The starting design was an antibody Fv that sat across several helices and connecting loops of a bacterial PIN domain-containing protein.

Target: MSKFVVDASAFLAYLRDEQGADIVENALINGCYISIINWVEVLSKIVDLGENPEEIIQKLKNEGILGNILIIIDCNEEDAITIALLRALTKSVGLSLGDRACLALGKRLNIPVLTADKIWSSLSVGVAITVIR

Starting design: VH: EVQLVQSGAEVKKPGSSVKVSCKASGGIFSNYYISWVRQAPGQGLEWMGAIDTSSKLANYAQKFQGRVTITADESTSTAYMELSSLRSEDTAVYYCARSGILLGSLNYWGQGTLVTVSS VL: NFMLTQPHSVSESPGKTVTISCTRSSGDIGGASVQWYQQRPGSAPTTVIYENNKRPSGVPDRFSGSIDSSSNSASLTISGLKTEDEADYYCQSLTSSSKYLIFGGGTKLTVL

This is the structural model for those sequences.
């Protein structure tokens, strides 16, 4: 049974029922982690879409997703170092701070990363990456 | 692939009710929204309401509040829209459409159900 | 609630570019996502733009979406017009409470 670290793009695809949502749902059934940094990105996007983030959080908790099959992980000093070092390895594709935070969590937990961004498939950064679409 | 298949066309008399079904296949039925959207002949799209298939809570456009009931049956992967007290101006094609956990983009649409209200 | 206003019709020649506007009557257009749907005669609508500017798989890159805060509007732009683009186009957003969807009145695109 494989666990995944999900980035904001993958989890948003699940929330919006976009292409690849079924892959994310299957991963969630087996348990997923998300960096607090990517969670901020998810909540920020929810606000941009005109949704109420507190209502969505409560819905996800009531459905047994948030706090059960999706666990938010704090970003720590080890992650900060890894995020900084990943800048050099990822600058050719322009990964954001949040993208590097997701990769850093995957490296720290030794768990593959699940993303909707095809560009990540070209990366060799010491963690397995699965693209949902 | 997700598919939404609706019940067939109906002819109704004024004052009666109609119940249109929308069966989902090719995906998980629970944990998303099903919206109902109608289109009168030669007119635009009009959102009637939606149901959260996990909580079974429905929201309705103010225009239809009190006349429309939207329900879902998880065991059959089917949503229903019932419109009561029909009038001739309710003649339209009625569509079901699916969003995800977030109500918003209507990503999958049914084929439409023509409801004709005539005396 | 707010209204989304679209021109009733637009026309343009094959190979040219057309822009269809969608103006929000109150509140910020950027406060909620905007979707665009294409509807050909006798068919159900299909999504051509979601989340302001994203294309679903299978939609050509000549379809693009944008938001303009200064005019409080969204736009659908179709470049390299083809005769098969002749259809009705609807914008859609949702209320700030995230409980209701709002459609624009629709725009008939004619390719002459």
């Amino acid at each position: 049974m494989s666990k995944f670290v999900v980035d904001a793009s993958a989890f948003l695809a699940y929330l919006r029922d976009e292409q690849g949502a079924d892959i994310v749902e299957n991963a969630l059934i087996n348990g997923c982690y998300i960096s607090i940094i990517n969670w901020v990105e998810v909540l920020s996007k929810i606000v941009d879409l005109g949704e109420n983030p507190e209502e969505i959080i409560q819905k996800l908790k009531n459905e047994g997703i948030l706090g059960n099959i999706l666990i938010i992980i704090d970003c720590n000093e080890e992650d900060a170092i890894t995020i900084a070092l990943l800048r050099a390895l990822t600058k050719s594709v322009g990964l954001s701070l949040g993208d590097r935070a997701c990769l850093a969590l995957g490296k720290r937990l030794n768990i593959p990363v699940l993303t909707a961004d095809k560009i990540w498939s070209s990366l060799s950064v010491g963690v397995a990456i699965t693209v949902i679409r | 692939e997700v598919q939404l298949v609706q019940s067939g066309a109906e002819v109704k008399k004024p004052g009666s009710s109609v119940k249109v079904s929308c069966k989902a296949s090719g995906g998980i039925f629970s944990n998303y929204y099903i919206s109902w959207v109608r289109q009168a002949p030669g007119q635009g799209l009009e959102w009637m309401g939606a149901i959260d298939t996990s909580s079974k809570l429905a929201n309705y456009a103010q225009k239809f509040q009190g006349r429309v009931t939207i329900t879902a049956d998880e065991s059959t992967s089917t949503a229903y829209m019932e419109l009561s007290s029909l009038r001739s101006e309710d003649t339209a094609v009625y569509y079901c459409a699916r969003s995800g956990i977030l109500l918003g983009s209507l990503n999958y649409w049914g084929q439409g159900t023509l409801v004709t209200v005539s005396s | 609630n707010f209204m989304l206003t679209q021109p009733h019709s637009v026309s343009e020649s094959p190979g040219k570019t057309v822009t269809i506007s969608c103006t929000r009557s109150s509140g910020d257009i950027g406060g909620a996502s905007v979707q665009w749907y294409q509807q050909r005669p006798g068919s159900a609508p299909t999504t051509v733009i979601y989340e302001n500017n994203k294309r679903p798989s299978g939609v050509p890159d000549r379809f693009s979406g944008s938001i303009d805060s200064s005019s409080n509007s969204a736009s659908l732009t179709i470049s390299g017009l083809k005769t098969e683009d002749e259809a009705d186009y609807y914008c859609q957003s949702l209320t700030s409470s995230s409980k209701y969807l709002i459609f624009g009145g629709g725009t008939k695109l004619t390719v002459l």

All structures and binding changes were computed, and none was confirmed by measurement. Binder residues carry H: or L: for the heavy or light chain, and target residues have no prefix. Numbering is sequential along each chain.

In CDR-H3, H:Ile101 and H:Leu102 lay against Leu15 and hydrogen-bonded to its backbone. Around them, salt bridges joined H:Arg98 to Asp17, H:Asp52 to Lys59, and L:Glu51 to Arg16 and Lys45. CDR-H1 rested by Glu25. Each variant was made from the best design so far, called the parent sequence.

## Variant 1: H:Phe29

This variant had tyrosine in place of H:Phe29, a CDR-H1 residue with no lasting target contact. Benchmarked against the parent sequence, it ranked about equally for predicted binding and was not kept. The tyrosine lay against Glu25 and hydrogen-bonded to it through its own backbone, but H:Ile28 lost touch with that glutamate, perhaps an even trade.

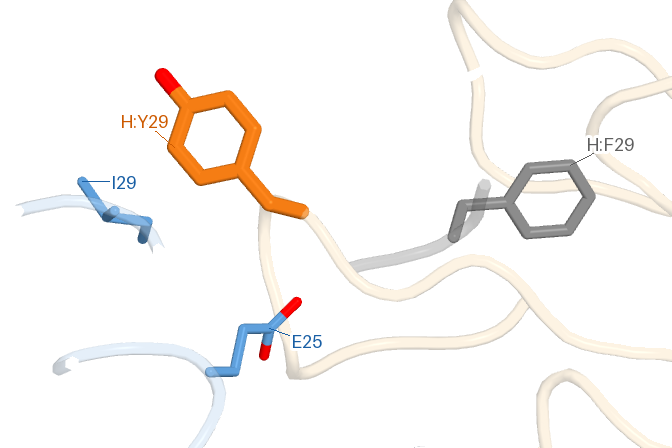
Tyrosine (orange) in place of H:Phe29 (gray), with target Glu25 and Ile29 (blue) and the old binder laid onto the new pose. Only one of the repeated predictions is pictured each time, with dashes for its possible hydrogen bonds; a bond that most other predictions lack is treated as absent in the text.

## Variant 2: L:Ser96

Tyrosine went in place of L:Ser96, which only grazed Gly50 from CDR-L3. With this mutation, the binder was predicted to grip the target far worse. No reliable bound arrangement emerged, though the ring may have been too bulky beside the target's loop.

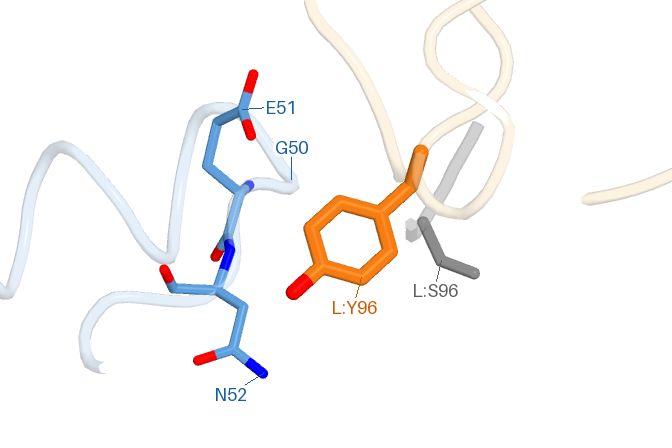
Tyrosine in place of L:Ser96, with target Gly50, Glu51 and Asn52.

## Variant 3: L:Ser33

In CDR-L1, lysine stood in place of L:Ser33, which had rested against Leu49. With lysine, the modelled hold on the target loosened sharply. The binder could not be placed with confidence. A long, positive side chain plausibly fitted poorly near Arg16 and Lys45.

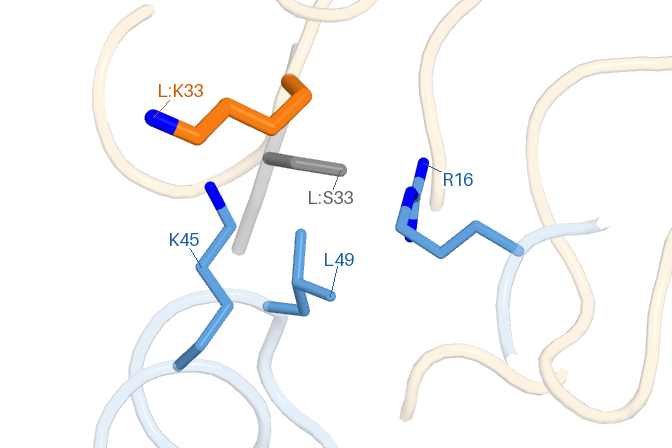
Lysine in place of L:Ser33, with target Arg16, Lys45 and Leu49.

## Variant 4: H:Leu102 and L:Ser98

Arginine went in place of both H:Leu102 and L:Ser98. The leucine had nestled among Leu15, Arg16, Glu51 and Ile56, while the CDR-L3 serine had hydrogen-bonded to the backbone of Gly50 and Glu51. Against the parent sequence, this variant ranked far lower for predicted binding, so the starting design remained the parent. Its pose was uncertain. Burying a charge in the leucine's largely hydrophobic site could have been costly, but neither mutation was tested alone.

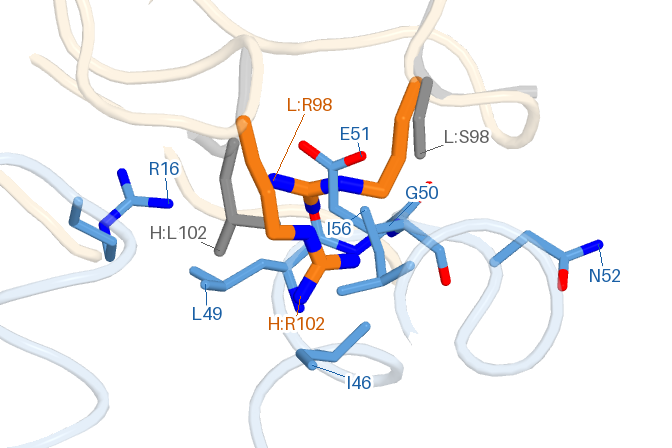
Arginines in place of H:Leu102 and L:Ser98, overlaid on the earlier pose, with target residues including Arg16, Glu51 and Ile56.

## Variant 5: H:Ile28 and H:Phe29

This variant combined lysine in place of H:Ile28, which had touched Glu25, with tyrosine in place of H:Phe29, which had no steady partner. With both, the binder was predicted to grip far better, and it became the parent sequence.

H:Lys28 lay along Tyr14, Asp17, Ala21, Asp22 and Glu25, while H:Ser30 and the backbone of H:Tyr29 hydrogen-bonded to Glu25. H:Leu102 reached Ile46, although some contacts were lost, including the bond from H:Ser54 to Glu63. Since tyrosine alone had changed little, the lysine probably mattered more, its positive charge suiting this acidic patch.

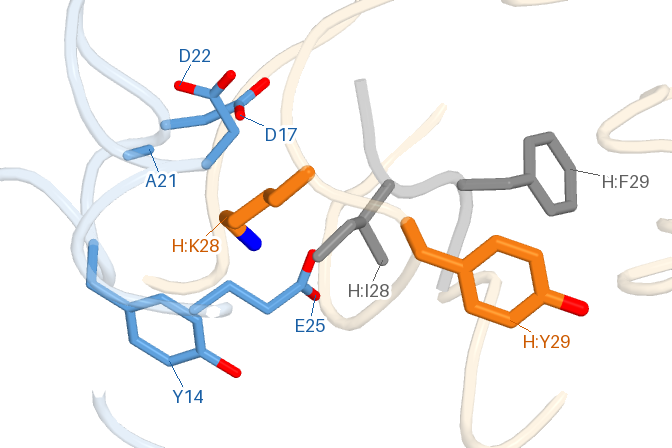
Lysine and tyrosine in place of H:Ile28 and H:Phe29, with target Tyr14, Asp17, Ala21, Asp22 and Glu25 and the old binder laid onto the new pose.

## Variant 6: H:Lys28 and L:Pro56

Isoleucine went in place of H:Lys28 on the acidic patch, and alanine in place of L:Pro56, a CDR-L2 residue without a stable contact. With these mutations, the computed hold loosened greatly. The isoleucine reached only Asp22, and the alanine found no partner. Losing the lysine was a likely cause, though removing the proline may also have altered its loop.

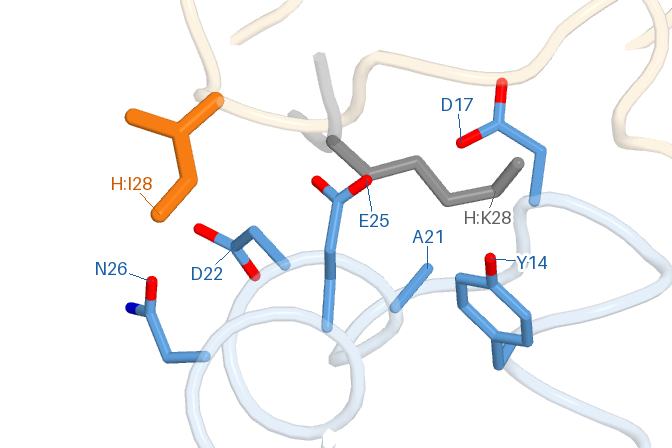
Isoleucine in place of H:Lys28, with target residues including Asp17, Asp22 and Glu25.

## Variant 7: H:Asn107

Aspartate stood in place of H:Asn107, which had hydrogen-bonded from CDR-H3 to the backbone of Arg16 and Asp17. Compared with the parent sequence, the variant ranked far lower for predicted binding. The aspartate lost those bonds and merely brushed Arg16. Unlike asparagine, its side chain could not donate a hydrogen bond, and nearby Asp17 and Glu18 probably repelled it.

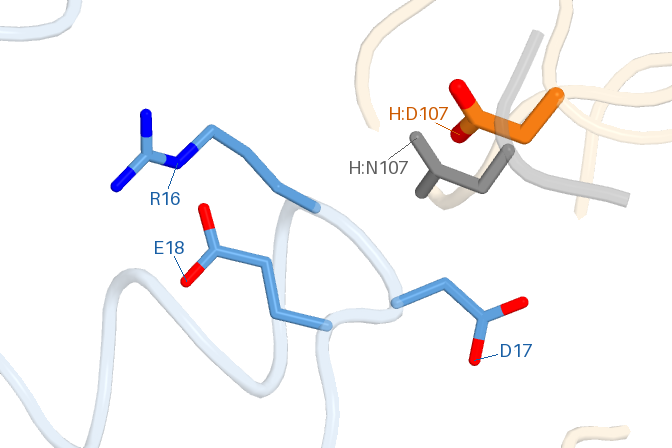
Aspartate in place of H:Asn107, with target Arg16, Asp17 and Glu18.

## Variant 8: H:Arg98

Glutamine went in place of H:Arg98, the CDR-H3 salt-bridge partner of Asp17. With glutamine, the binder was expected to grip far worse. No dependable pose was found, which suggested that the charge pair had helped anchor the loop.

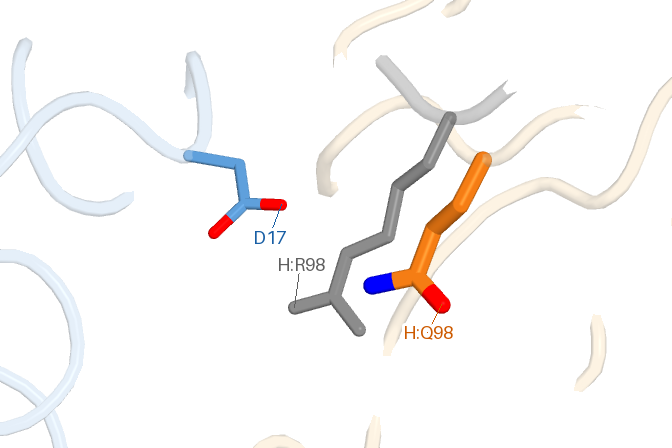
Glutamine in place of H:Arg98, with target Asp17.

## Variant 9: H:Ser30

This variant had aspartate in place of H:Ser30, whose backbone and side chain both hydrogen-bonded to Glu25. With aspartate, the predicted hold loosened sharply, leaving variant 5 as the parent sequence. Both bonds gave way to a glancing contact, probably because the two carboxylates repelled each other.

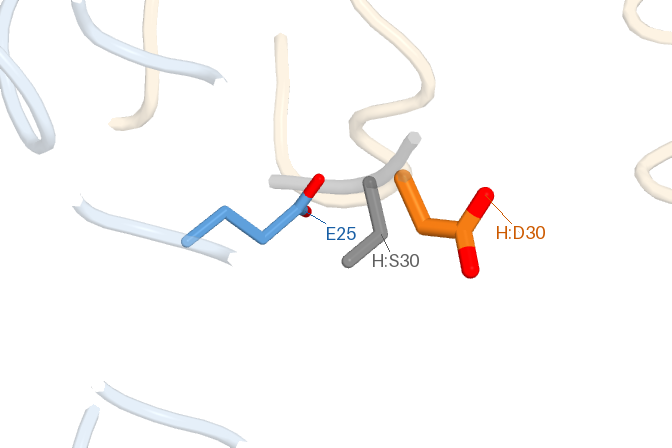
Aspartate in place of H:Ser30, with target Glu25.

## Variant 10: L:Leu94

In CDR-L3, tyrosine went in place of L:Leu94, which had made no persistent contact. Benchmarked against the parent sequence, the variant ranked higher for predicted binding and was carried forward. The tyrosine hydrogen-bonded to the backbone of Leu49, and H:Leu103 settled against the target's Glu51. The longer, hydroxyl-tipped side chain apparently reached a partner unavailable to leucine.

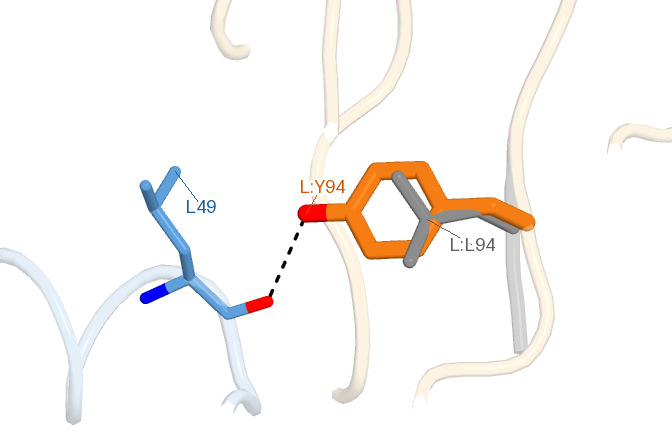
Tyrosine in place of L:Leu94, with target Leu49.

## Variant 11: H:Lys28

Here the only mutation was isoleucine in place of H:Lys28, which had spanned the acidic patch and hydrogen-bonded to the backbone of Tyr14. With isoleucine, the binder was predicted to grip worse, so lysine stayed. The isoleucine touched only Asn26. This comparison isolated the benefit of lysine, which likely came from its charge and reach.

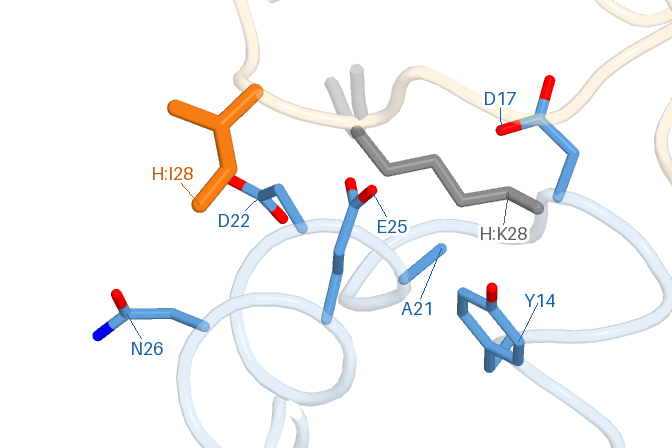
Isoleucine in place of H:Lys28, with target residues including Tyr14, Asp22 and Asn26.

## Variant 12: H:Ser55

Threonine stood in place of H:Ser55, a CDR-H2 residue with no regular target contact. With threonine, the modelled hold tightened, and this variant became the parent sequence. The new residue only skimmed Lys59 and Glu63, and H:Lys28 lost its bond to Tyr14, so the contacts did not explain the gain.

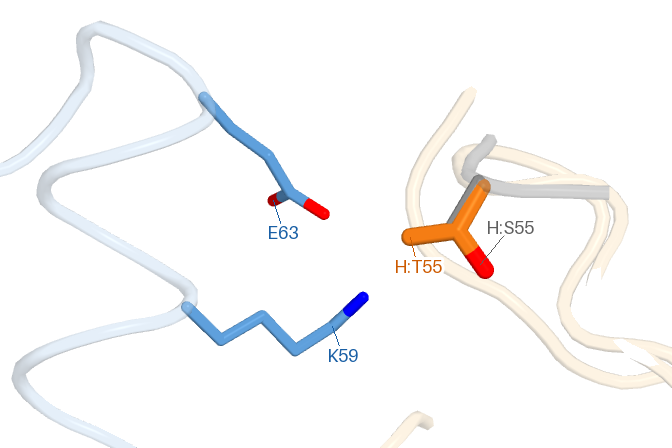
Threonine in place of H:Ser55, with target Lys59 and Glu63.

## Variant 13: H:Tyr29

Glycine went in place of H:Tyr29, which had leaned on Glu25 and bonded to it through its own backbone. Against the parent sequence, the variant ranked about equally for predicted binding and was not adopted. Glycine kept the backbone bond, and H:Lys28 regained its bond to Tyr14. The ring therefore seemed dispensable.

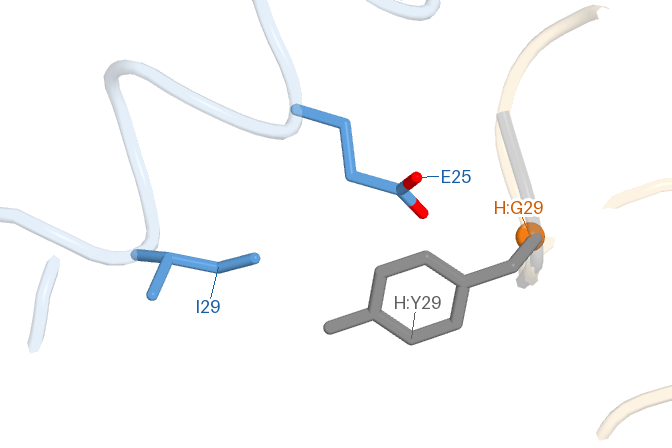
Glycine in place of H:Tyr29, with target Glu25 and Ile29.

## Variant 14: H:Tyr29

Serine went in place of the same H:Tyr29 beside Glu25. With serine, the binder was predicted to grip about the same, and tyrosine stayed. Serine kept the backbone bond and added a side-chain bond to Glu25. H:Lys28 again bonded to Tyr14, while H:Leu102 lost its backbone bond to Leu15. Side-chain identity at this position appeared to matter little.

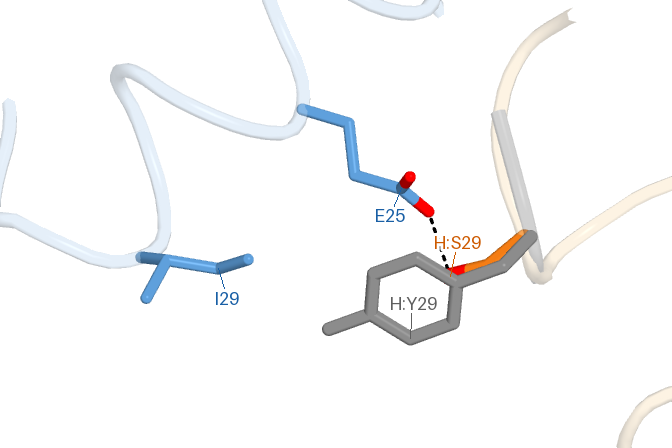
Serine in place of H:Tyr29, with target Glu25 and Ile29.

## The design and its interface

Variant 12 was the best overall, ranking far above the start for predicted binding. It carried four changed residues: H:Lys28, H:Tyr29, H:Thr55 and L:Tyr94.

Final design: VH: EVQLVQSGAEVKKPGSSVKVSCKASGGKYSNYYISWVRQAPGQGLEWMGAIDTSTKLANYAQKFQGRVTITADESTSTAYMELSSLRSEDTAVYYCARSGILLGSLNYWGQGTLVTVSS VL: NFMLTQPHSVSESPGKTVTISCTRSSGDIGGASVQWYQQRPGSAPTTVIYENNKRPSGVPDRFSGSIDSSSNSASLTISGLKTEDEADYYCQSYTSSSKYLIFGGGTKLTVL

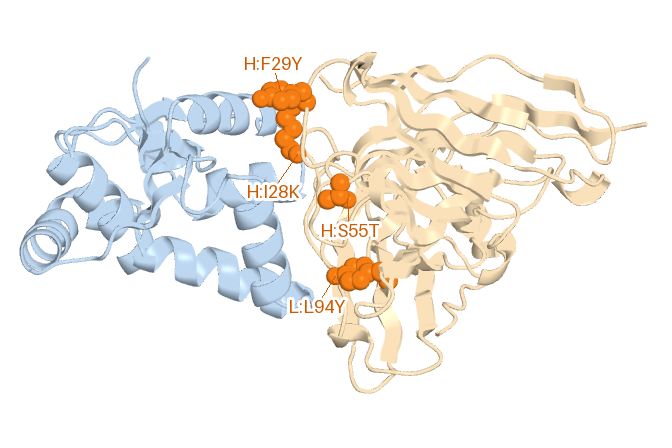
The final complex, with the target pale blue, the binder pale orange and side chains that differ from the start as orange spheres.

The predictions favored positive side chains and hydrogen-bond donors facing the acidic stretch from Asp17 to Glu25, supplied by H:Lys28, H:Arg98, H:Ser30 and H:Asn107. The best design kept hydrophobic H:Ile101 and H:Leu102 against Leu15, though neither was varied alone. Also favored were L:Tyr94, with its bond to the backbone of Leu49, and, for unclear reasons, H:Thr55. H:Tyr29 seemed to contribute mainly through its backbone and could give way to much smaller residues.

The predictions disfavored aspartate in place of H:Ser30 or H:Asn107, and loss of the positive charge of H:Lys28 or H:Arg98. Near Leu49 and Gly50, they preferred small L:Ser33 to lysine and small L:Ser96 to tyrosine, and they argued against paired arginines in place of H:Leu102 and L:Ser98.